Designing a nanobody against a Halostella universal stress protein

An arginine on one of the target's helices marks this binding site, with acidic residues on either side of it and a stretch of beta strands nearby. The target is a universal stress protein from Halostella, possibly one domain of it, and the binder is a 125-residue nanobody. Every structure and binding effect here is computed, and none is measured.

Target sequence: MLYLVGTDSVHTSADICDYLESRLDGDDVVGIAVVESGGGTAERDRREALNVLRVRLSAVATVGTAVRNGTVAEELREAIAERDADELVVCSRRGGPGANLGPGGSVGDLIADPPLPVTVVPRSP

Starting nanobody: QVQLQESGGGLVQPGGSLRLSCAASGFTLSNYVMGWFRQAPGKEREFVAASYVPDDFTNYADSVKGRFTISTDNAKNTVYLQMNSLNSGDTAVYYCAASKGGFRRGRKSSGIDYWGQGTQVTVSS

The two are predicted to dock like this:
């Protein structure tokens, strides 16, 4: 299967890896992190988050990663379609609805009207 | 006009190495899933390797994993296949392939939009 993973931080990536590590067996994973406002610091933080996926999951899956610029929901929807992803994996947002994918970012619209199966991984304390 | 031109095929002894090249024209590599397929006499064309530059993504058929490496040079608009530890089972015509569709389409013959003419690789003692 091809899993598309949405992440915005090392913490989110770690939680998703804790879930996926035992469930993958030669599957494909593409990690997507979205930058909604420009800046080298935000882009670097997103790349660090994606690197956690690559380091943790490469033993059990083929891993790709990309940083995208734009609105979280729109960029994830485009990334899903471009790759024919089978499933979206995101982490729950602490203290709010939807998934934690960065500032102003919410996958609430995707979860409310999903074009594919969506897994929401609980966020650890 | 999209064109794919393979080169680098030939006769090699078991255990030897070859590097195939595929020069692309009429499009930019980063917009396509680039790959290699092969076809032995009397058999169906089978997937060998694929790469998608935006995701830093590579994938291999199980039969070649660890022995073959796909790579790209975006400046030359060229895709390579480094083939090591060759054996008689690797004898085939090798085709460069490009798919504008998703990554899953680029791993199936029916999902390929453009093919090269093929280059013969023969492994014999």
């Amino acid at each position: 299967m091809l899993y598309l993973v949405g992440t915005d931080s090392v913490h989110t990536s770690a939680d998703i890896c804790d879930y996926l590590e035992s469930r993958l067996d030669g599957d494909d994973v593409v990690g997507i992190a979205v930058v909604e406002s420009g800046g080298g610091t935000a882009e670097r933080d997103r790349r660090e988050a994606l690197n956690v996926l690559r380091v943790r999951l490469s033993a059990v899956a083929t891993v790709g990663t990309a940083v995208r610029n734009g609105t979280v929901a729109e960029e994830l929807r485009e990334a899903i379609a471009e790759r024919d992803a089978d499933e979206l994996v995101v982490c729950s947002r602490r203290g709010g609805p939807g998934a934690n994918l960065g500032p102003g970012g919410s996958v609430g619209d995707l979860i409310a009207d999903p074009p594919l199966p969506v897994t929401v991984v609980p966020r650890s304390p | 006009q999209v064109q794919l031109q393979e080169s680098g095929g030939g006769l090699v002894q078991p255990g030897g190495s070859l590097r195939l090249s595929c020069a692309a024209s009429g499009f930019t590599l980063s917009n396509y899933v680039m790959g290699w397929f092969r076809q032995a006499p009397g058999k169906e064309r089978e997937f060998v390797a694929a790469s998608y530059v935006p995701d830093d993504f590579t994938n291999y058929a199980d039969s070649v994993k660890g022995r073959f490496t796909i790579s790209t040079d975006n400046a030359k608009n060229t895709v390579y296949l480094q083939m090591n530890s060759l054996n008689s089972g690797d004898t085939a015509v090798y085709y460069c392939a490009a798919s504008k569709g998703g990554f899953r389409r680029g791993r199936k013959s029916s999902g390929i939009d453009y093919w090269g003419q093929g280059t013969q690789v023969t492994v014999s003692s």

Numbering runs sequentially along each chain and follows no antibody scheme. Replacements are always in the binder.

At the start, the binder's CDR2 loop lies against the target's strands. Its Asp55 makes a backbone hydrogen bond with target Thr65 and a salt bridge with that arginine, Arg83, while its Asp56 pairs with target Arg54. The CDR3 loop reaches target Asp28, Glu82, Asp84 and Asp86. Each trial modifies the best design so far and is compared with it.

Problem 1. Does changing aspartate 55 to histidine strengthen or weaken the predicted complex?

Solution. It weakens it. The variant cannot be placed reliably on the target. Histidine lacks the negative charge that pairs with target Arg83, which probably contributes. Asp55 stays.

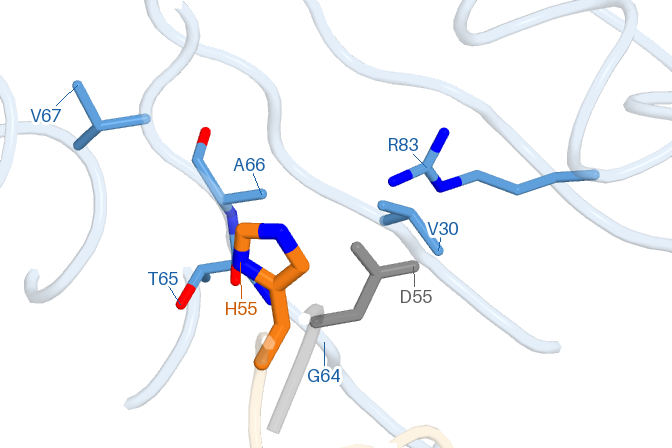
Aspartate 55 to histidine, overlaid on the earlier pose near target Thr65 and Arg83, with the old side chain gray, the new one orange and target residues blue. Throughout, dashed lines are the polar contacts of just the one model drawn; only those that persist from model to model count as bonds in the text.

Problem 2. Is a variant changing arginine 105 to proline predicted to bind better or worse?

Solution. Worse, so it is set aside. Arg105 only grazes target Asp84, which hardly explains why the variant finds no dependable pose. Proline may constrain this version of CDR3 awkwardly.

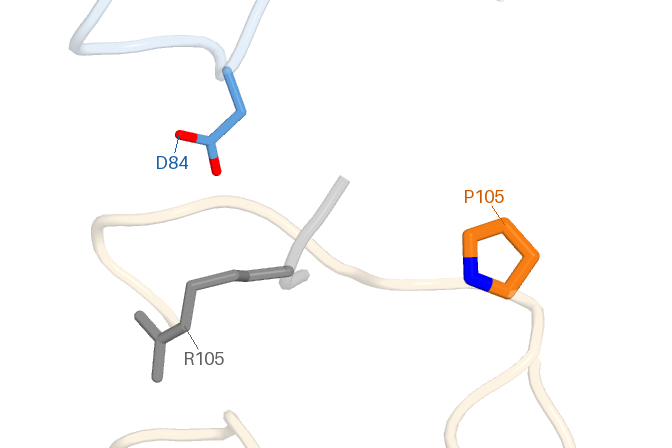
Arginine 105 to proline, overlaid on the earlier pose beside target Asp84.

Problem 3. Would predicted binding be unaffected by changing aspartate 55 to glycine, phenylalanine 57 to tyrosine, threonine 58 to tyrosine and asparagine 59 to glycine together?

Solution. No, it drops, and none is kept. The model leaves the pose uncertain. The side chains that pair with target Arg83 and hydrogen-bond to target Thr62 are both gone, but no single replacement can be blamed.

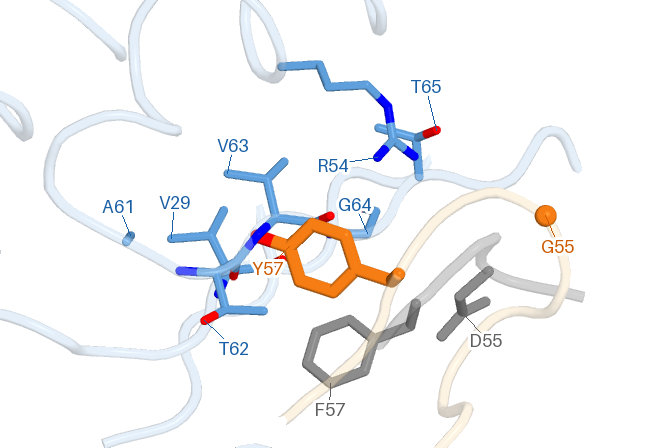
Phenylalanine 57 to tyrosine and aspartate 55 to glycine, overlaid on the earlier pose near target Arg54, Thr62 and Thr65.

Problem 4. Would changing asparagine 31 to serine tighten or loosen the modelled grip?

Solution. Likely neither. Both side chains at this CDR1 position lack lasting contact with the target. Elsewhere, binder Phe103 takes over from Phe57 against target Val30. Asn31 stays.

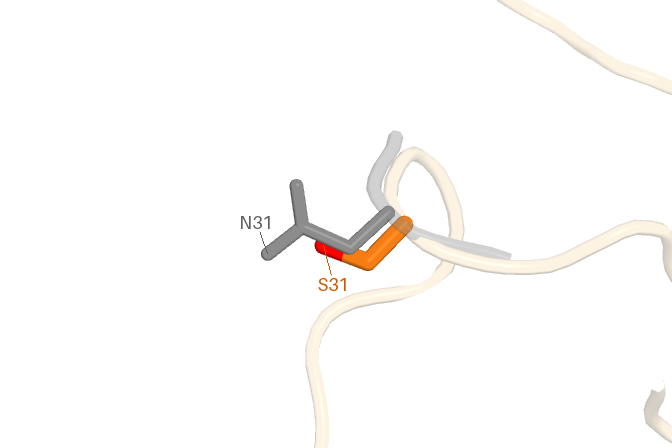
Asparagine 31 to serine, with no target residue near enough to draw.

Problem 5. Is changing phenylalanine 57 to tyrosine expected to increase affinity?

Solution. Yes, a large increase is expected. Phenylalanine rests against target Asp28, Val30 and Thr62 through Gly64. Tyrosine keeps the contacts with Asp28, Thr62 and Gly64 and adds a hydrogen bond to Asp28, so its hydroxyl seems to suit this polar surface. The backbones of binder Asp55 and Asp56 also gain hydrogen bonds to target Arg54. This becomes the best design so far.

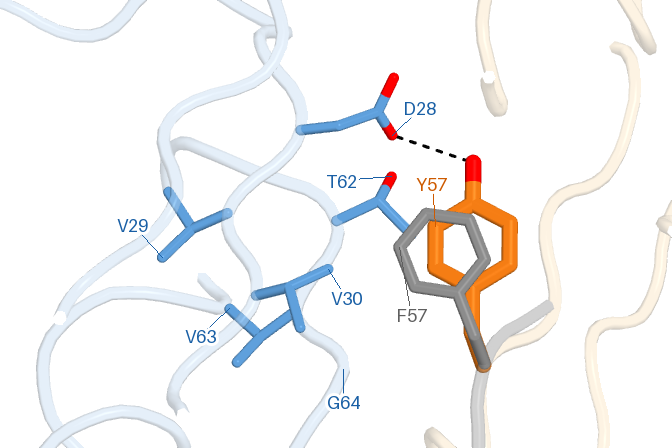
Phenylalanine 57 to tyrosine among target Asp28, Val30, Thr62 and Gly64.

Problem 6. Does changing aspartate 55 to glutamate strengthen or weaken the modelled complex?

Solution. It weakens it greatly, leaving no trustworthy pose. The charge is preserved, so length probably matters too. Aspartate reaches target Arg83 while its backbone bonds to target Arg54 and Thr65, an arrangement that an extra carbon may upset. Asp55 stays.

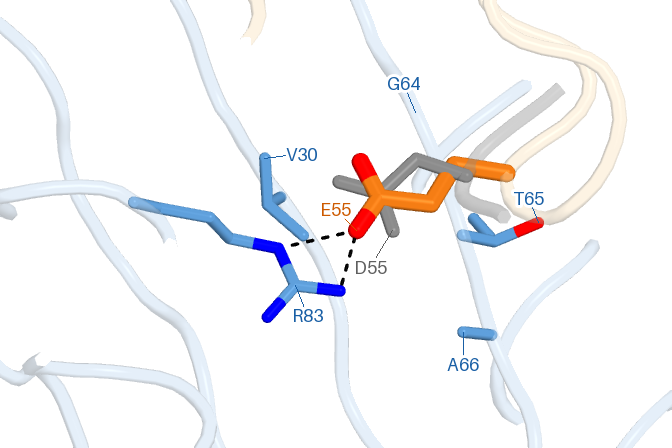
Aspartate 55 to glutamate near target Gly64, Thr65 and Arg83.

Problem 7. Before ordering a variant changing glycine 102 to valine, should we expect better or worse binding?

Solution. Much worse. Glycine now only brushes target Arg83 and Asp84, yet the valine variant has no reliable placement. Valine branches right beside the backbone and may strain the loop. It is discarded.

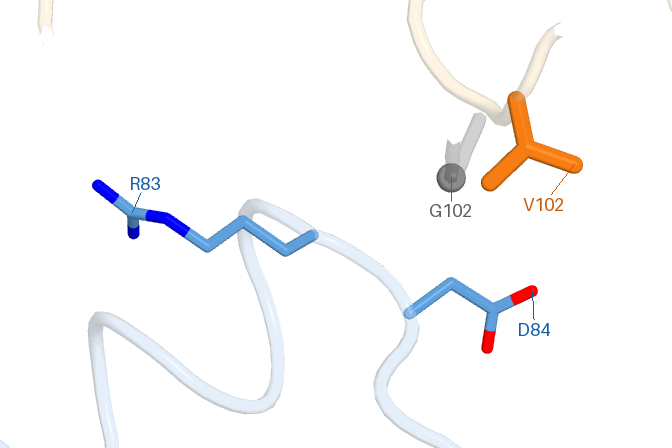
Glycine 102 to valine, overlaid on the earlier pose by target Arg83 and Asp84.

Problem 8. Is it true that changing tyrosine 57 to tryptophan leaves predicted binding unaffected?

Solution. No, it falls sharply, and the pose becomes doubtful. Tryptophan lacks the hydroxyl available to target Asp28, and its double ring may fit poorly against target Thr62 and Gly64. Tyr57 stays.

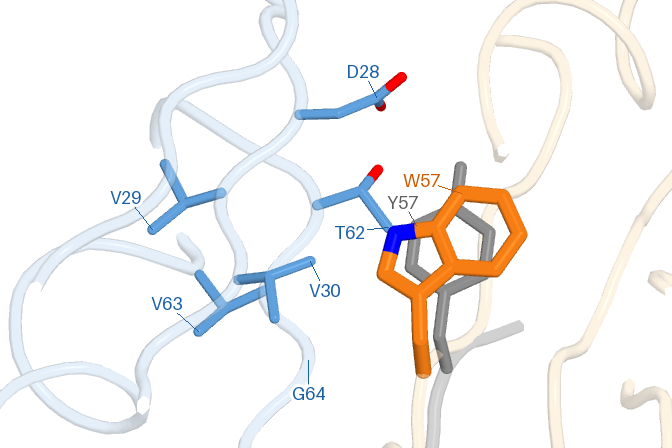
Tyrosine 57 to tryptophan near target Asp28, Thr62 and Gly64.

Problem 9. Would changing lysine 100 to arginine tighten or loosen the computed hold on the target?

Solution. Probably neither. Lysine just skims target Glu82, and arginine makes no persistent contact, so this pose seems to ask little of the position. Lys100 stays.

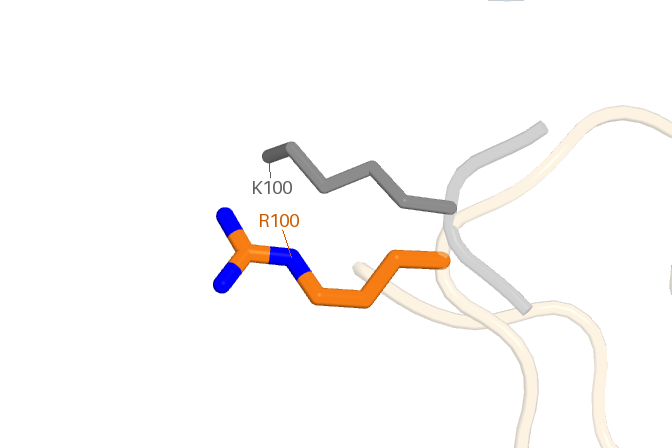
Lysine 100 to arginine, with no target residue within drawing range.

Problem 10. Is changing tyrosine 52 to glutamate expected to raise affinity?

Solution. No, a large decrease is expected. Tyrosine lightly touches target Arg83, and an opposite charge looks attractive there, yet no convincing pose emerges. The contacts do not explain why. The replacement is dropped.

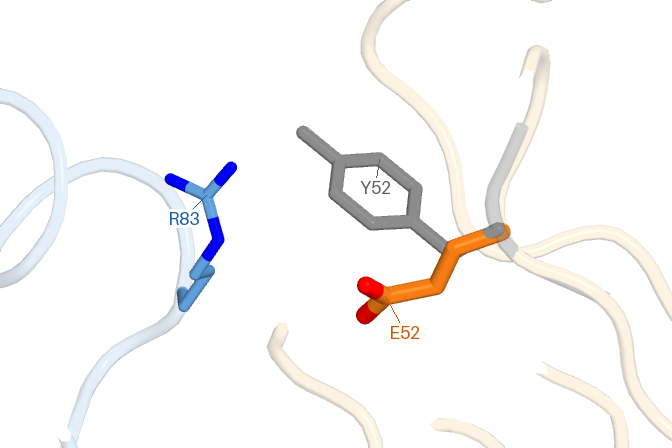
Tyrosine 52 to glutamate, overlaid on the earlier pose beside target Arg83.

Problem 11. Does changing glycine 102 to tyrosine strengthen or weaken the predicted complex?

Solution. It strengthens it. Where glycine offers only slight contact, tyrosine lies against target Leu2, Asp28 and Arg83, and binder Arg104 gains a hydrogen bond to the backbone of target Asp84. Binder Phe103 gives up its packing with target Leu2, Asp28 and Val30. A ring apparently suits this partly greasy patch, and bulk alone is unlikely to explain valine's result. This is now the best design so far.

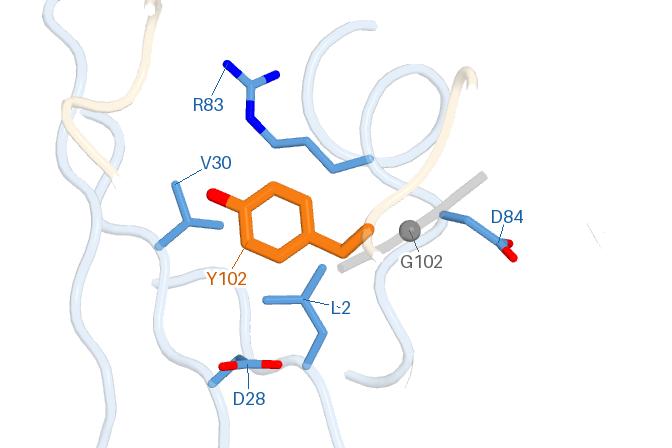
Glycine 102 to tyrosine among target Leu2, Asp28 and Arg83.

Problem 12. Is a variant changing proline 54 to alanine, tyrosine 57 to phenylalanine, tyrosine 102 to glycine and phenylalanine 103 to isoleucine predicted to bind better or worse?

Solution. Far worse, with no credible pose, and the set is discarded. It undoes both earlier gains, removing the hydroxyl at target Asp28 and the ring against target Leu2 and Arg83. Binder Pro54 and Phe103 make only slight contacts, but their share of the loss cannot be separated.

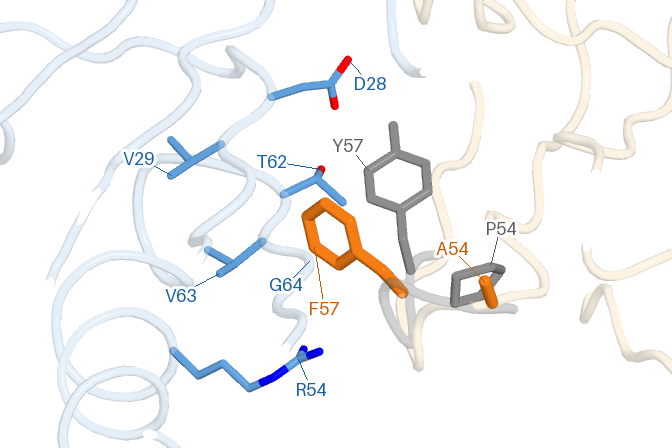
Tyrosine 57 to phenylalanine and proline 54 to alanine, overlaid on the earlier pose near target Asp28, Arg54 and Thr62.

Problem 13. Would predicted binding be unaffected by changing tyrosine 52 to arginine, glycine 101 to arginine, arginine 104 to histidine and arginine 105 to proline together?

Solution. No, it rises, and the pose shifts. Arg101, replacing a glycine with only glancing contacts, lies against target Leu2, hydrogen-bonds to the backbone of target Arg83 and Asp84, and forms a salt bridge with target Asp86. It largely takes over from Arg104, whose successor histidine merely grazes target Gly26 and Thr62. Pro105 makes no lasting contact, and Arg52 rests against target Arg83 despite their like charges.

Binder Lys100 now engages target Glu82 through Asp84, while binder Tyr57 loses target Asp28. This trial cannot apportion the credit. All four replacements enter the best design so far, including the proline that fared worse alone.

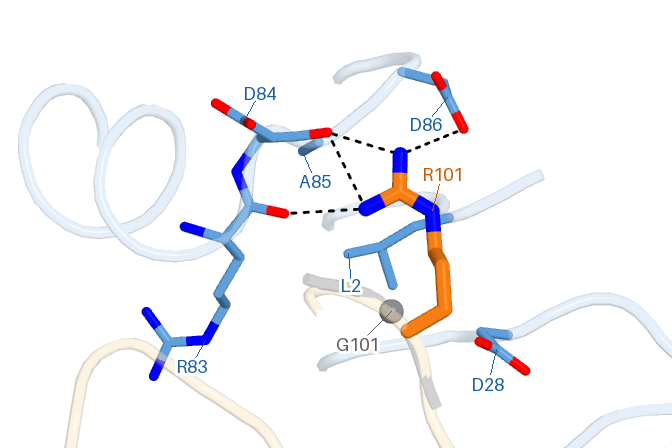
Glycine 101 to arginine, with the old binder overlaid on the new pose, near target Leu2, Arg83, Asp84 and Asp86.

Problem 14. In this new pose, would changing lysine 100 to arginine tighten or loosen the predicted grip?

Solution. Loosen it greatly. Lysine hydrogen-bonds to the backbone of target Glu82 and nestles against target Arg83 and Asp84, whereas arginine keeps only Asp84. The swap that was neutral at a loose position now matters, probably because arginine's broad tip fits less well. Lys100 stays.

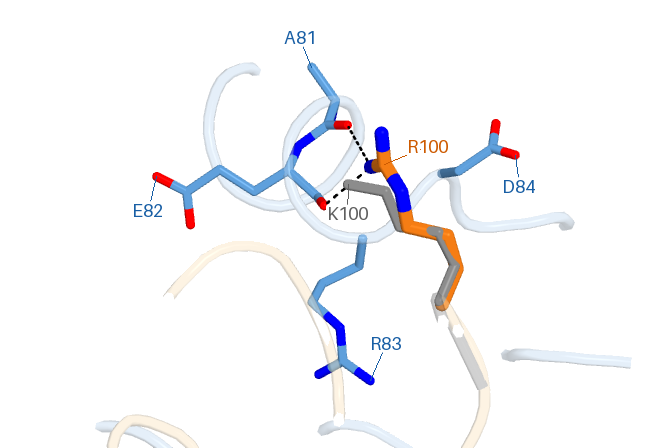
Lysine 100 to arginine beside target Glu82, Arg83 and Asp84.

Problem 15. Is changing arginine 52 to tyrosine expected to increase affinity?

Solution. No, a large decrease is expected. Tyrosine still touches target Arg83 and removes the like-charge pairing, but binder Lys100 loses its packing with target Arg83 and Asp84. A new hydrogen bond from binder Tyr102 to the backbone of target Gly64 does not compensate. Arg52 thus matters in this design, perhaps by supporting the arrangement around Lys100, and it stays.

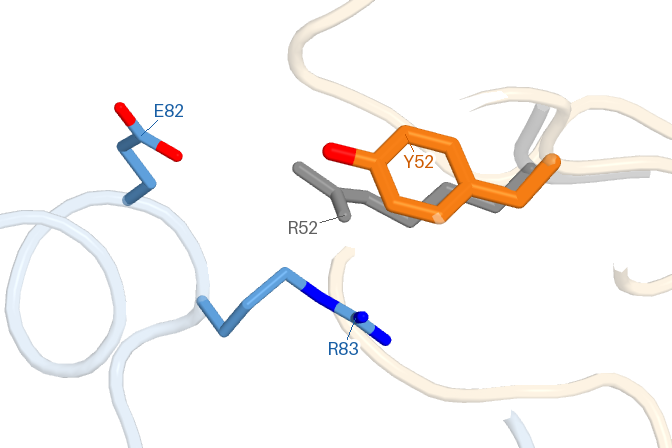
Arginine 52 to tyrosine near target Glu82 and Arg83.

Problem 16. Does changing tyrosine 102 to leucine strengthen or weaken the computed complex?

Solution. It weakens it substantially. Tyr102 now covers target Asp28, Thr62 and Gly64, and its backbone hydrogen-bonds to Asp28. Leucine touches only target Leu2 and Asp28. Binder Tyr57 regains Asp28, but binder Lys100 loses target Glu82 and Arg83, and binder Asp55 loses target Arg54. The flat ring seems to hold the wider interface in place, and it stays.

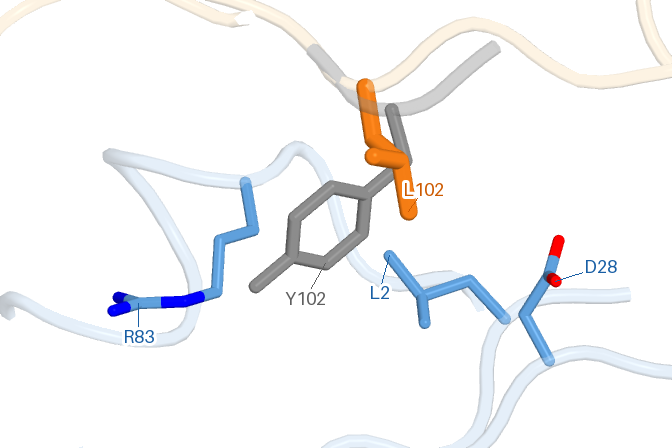
Tyrosine 102 to leucine, with the old binder overlaid on the new pose, near target Leu2, Asp28 and Arg83.

Problem 17. Should we expect a variant changing tyrosine 102 to aspartate to bind better or worse?

Solution. Much worse, and its placement is unreliable. Aspartate removes the ring from the strands and would bring a negative charge near target Asp28. Either may contribute. Tyr102 stays.

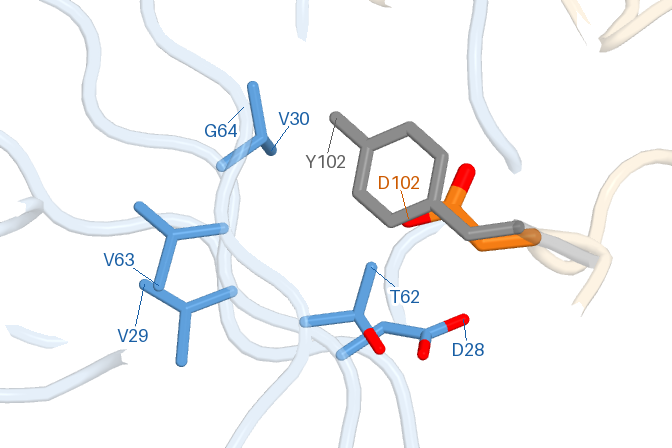
Tyrosine 102 to aspartate, overlaid on the earlier pose near target Asp28, Thr62 and Gly64.

Problem 18. Is it true that changing tyrosine 57 to phenylalanine leaves predicted binding unaffected?

Solution. Yes, essentially. Either ring rests against target Thr62. The hydroxyl no longer bonds to target Asp28 in the shifted pose, which likely explains why it is now dispensable. Tyr57 stays.

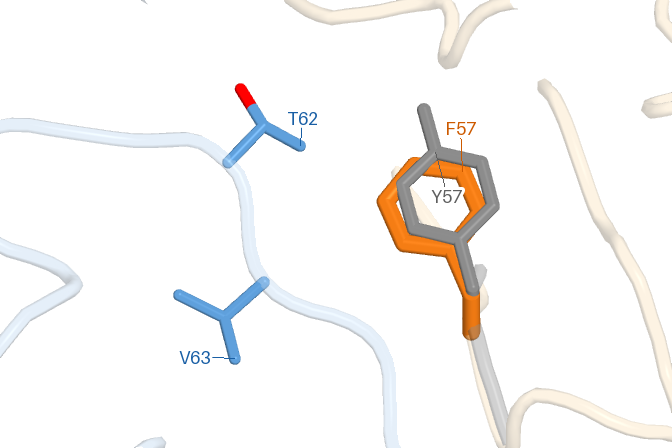
Tyrosine 57 to phenylalanine beside target Thr62 and Val63.

The best design overall comes from trial 13 and carries Arg52, Tyr57, Arg101, Tyr102, His104 and Pro105. Its interface is modelled with confidence, and its predicted binding is far better than the starting nanobody's.

Final nanobody: QVQLQESGGGLVQPGGSLRLSCAASGFTLSNYVMGWFRQAPGKEREFVAASRVPDDYTNYADSVKGRFTISTDNAKNTVYLQMNSLNSGDTAVYYCAASKRYFHPGRKSSGIDYWGQGTQVTVSS

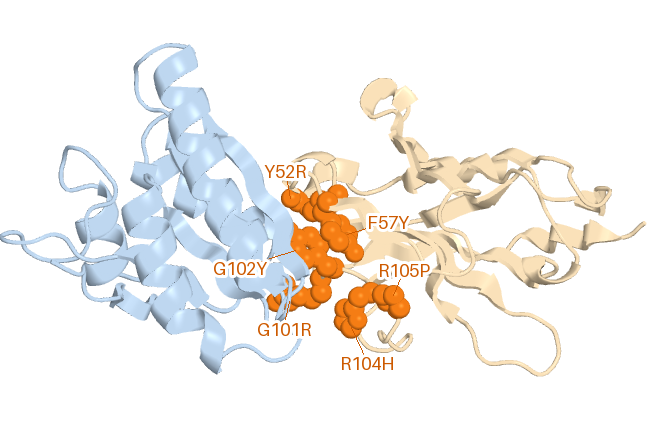
The whole final complex, with the target pale blue, the binder pale orange and side chains that differ from the start as orange spheres.

The predictions favor a binder that spans the target's strands and the region around Arg83. In CDR2, they favor a short acid at 55, which pairs with target Arg83 while its backbone bonds to target Thr65. Asp56 pairs with target Arg54, though it is never varied. Position 57 suits a single aromatic ring, with a hydroxyl helping when it can reach target Asp28. In the final pose, arginine is preferred to tyrosine at 52, despite the like charge nearby.

In CDR3, the predictions favor lysine at 100 against target Glu82 through Asp84, and tyrosine at 102 across target Asp28, Thr62 and Gly64. Arg101 supplies a long, positive side chain for target Asp86, though its contribution is not isolated. The replacements to avoid, in the designs where they are modelled, are histidine or glutamate at 55, glutamate at 52, tryptophan at 57, valine, leucine or aspartate at 102, and arginine at 100 once lysine is engaged there.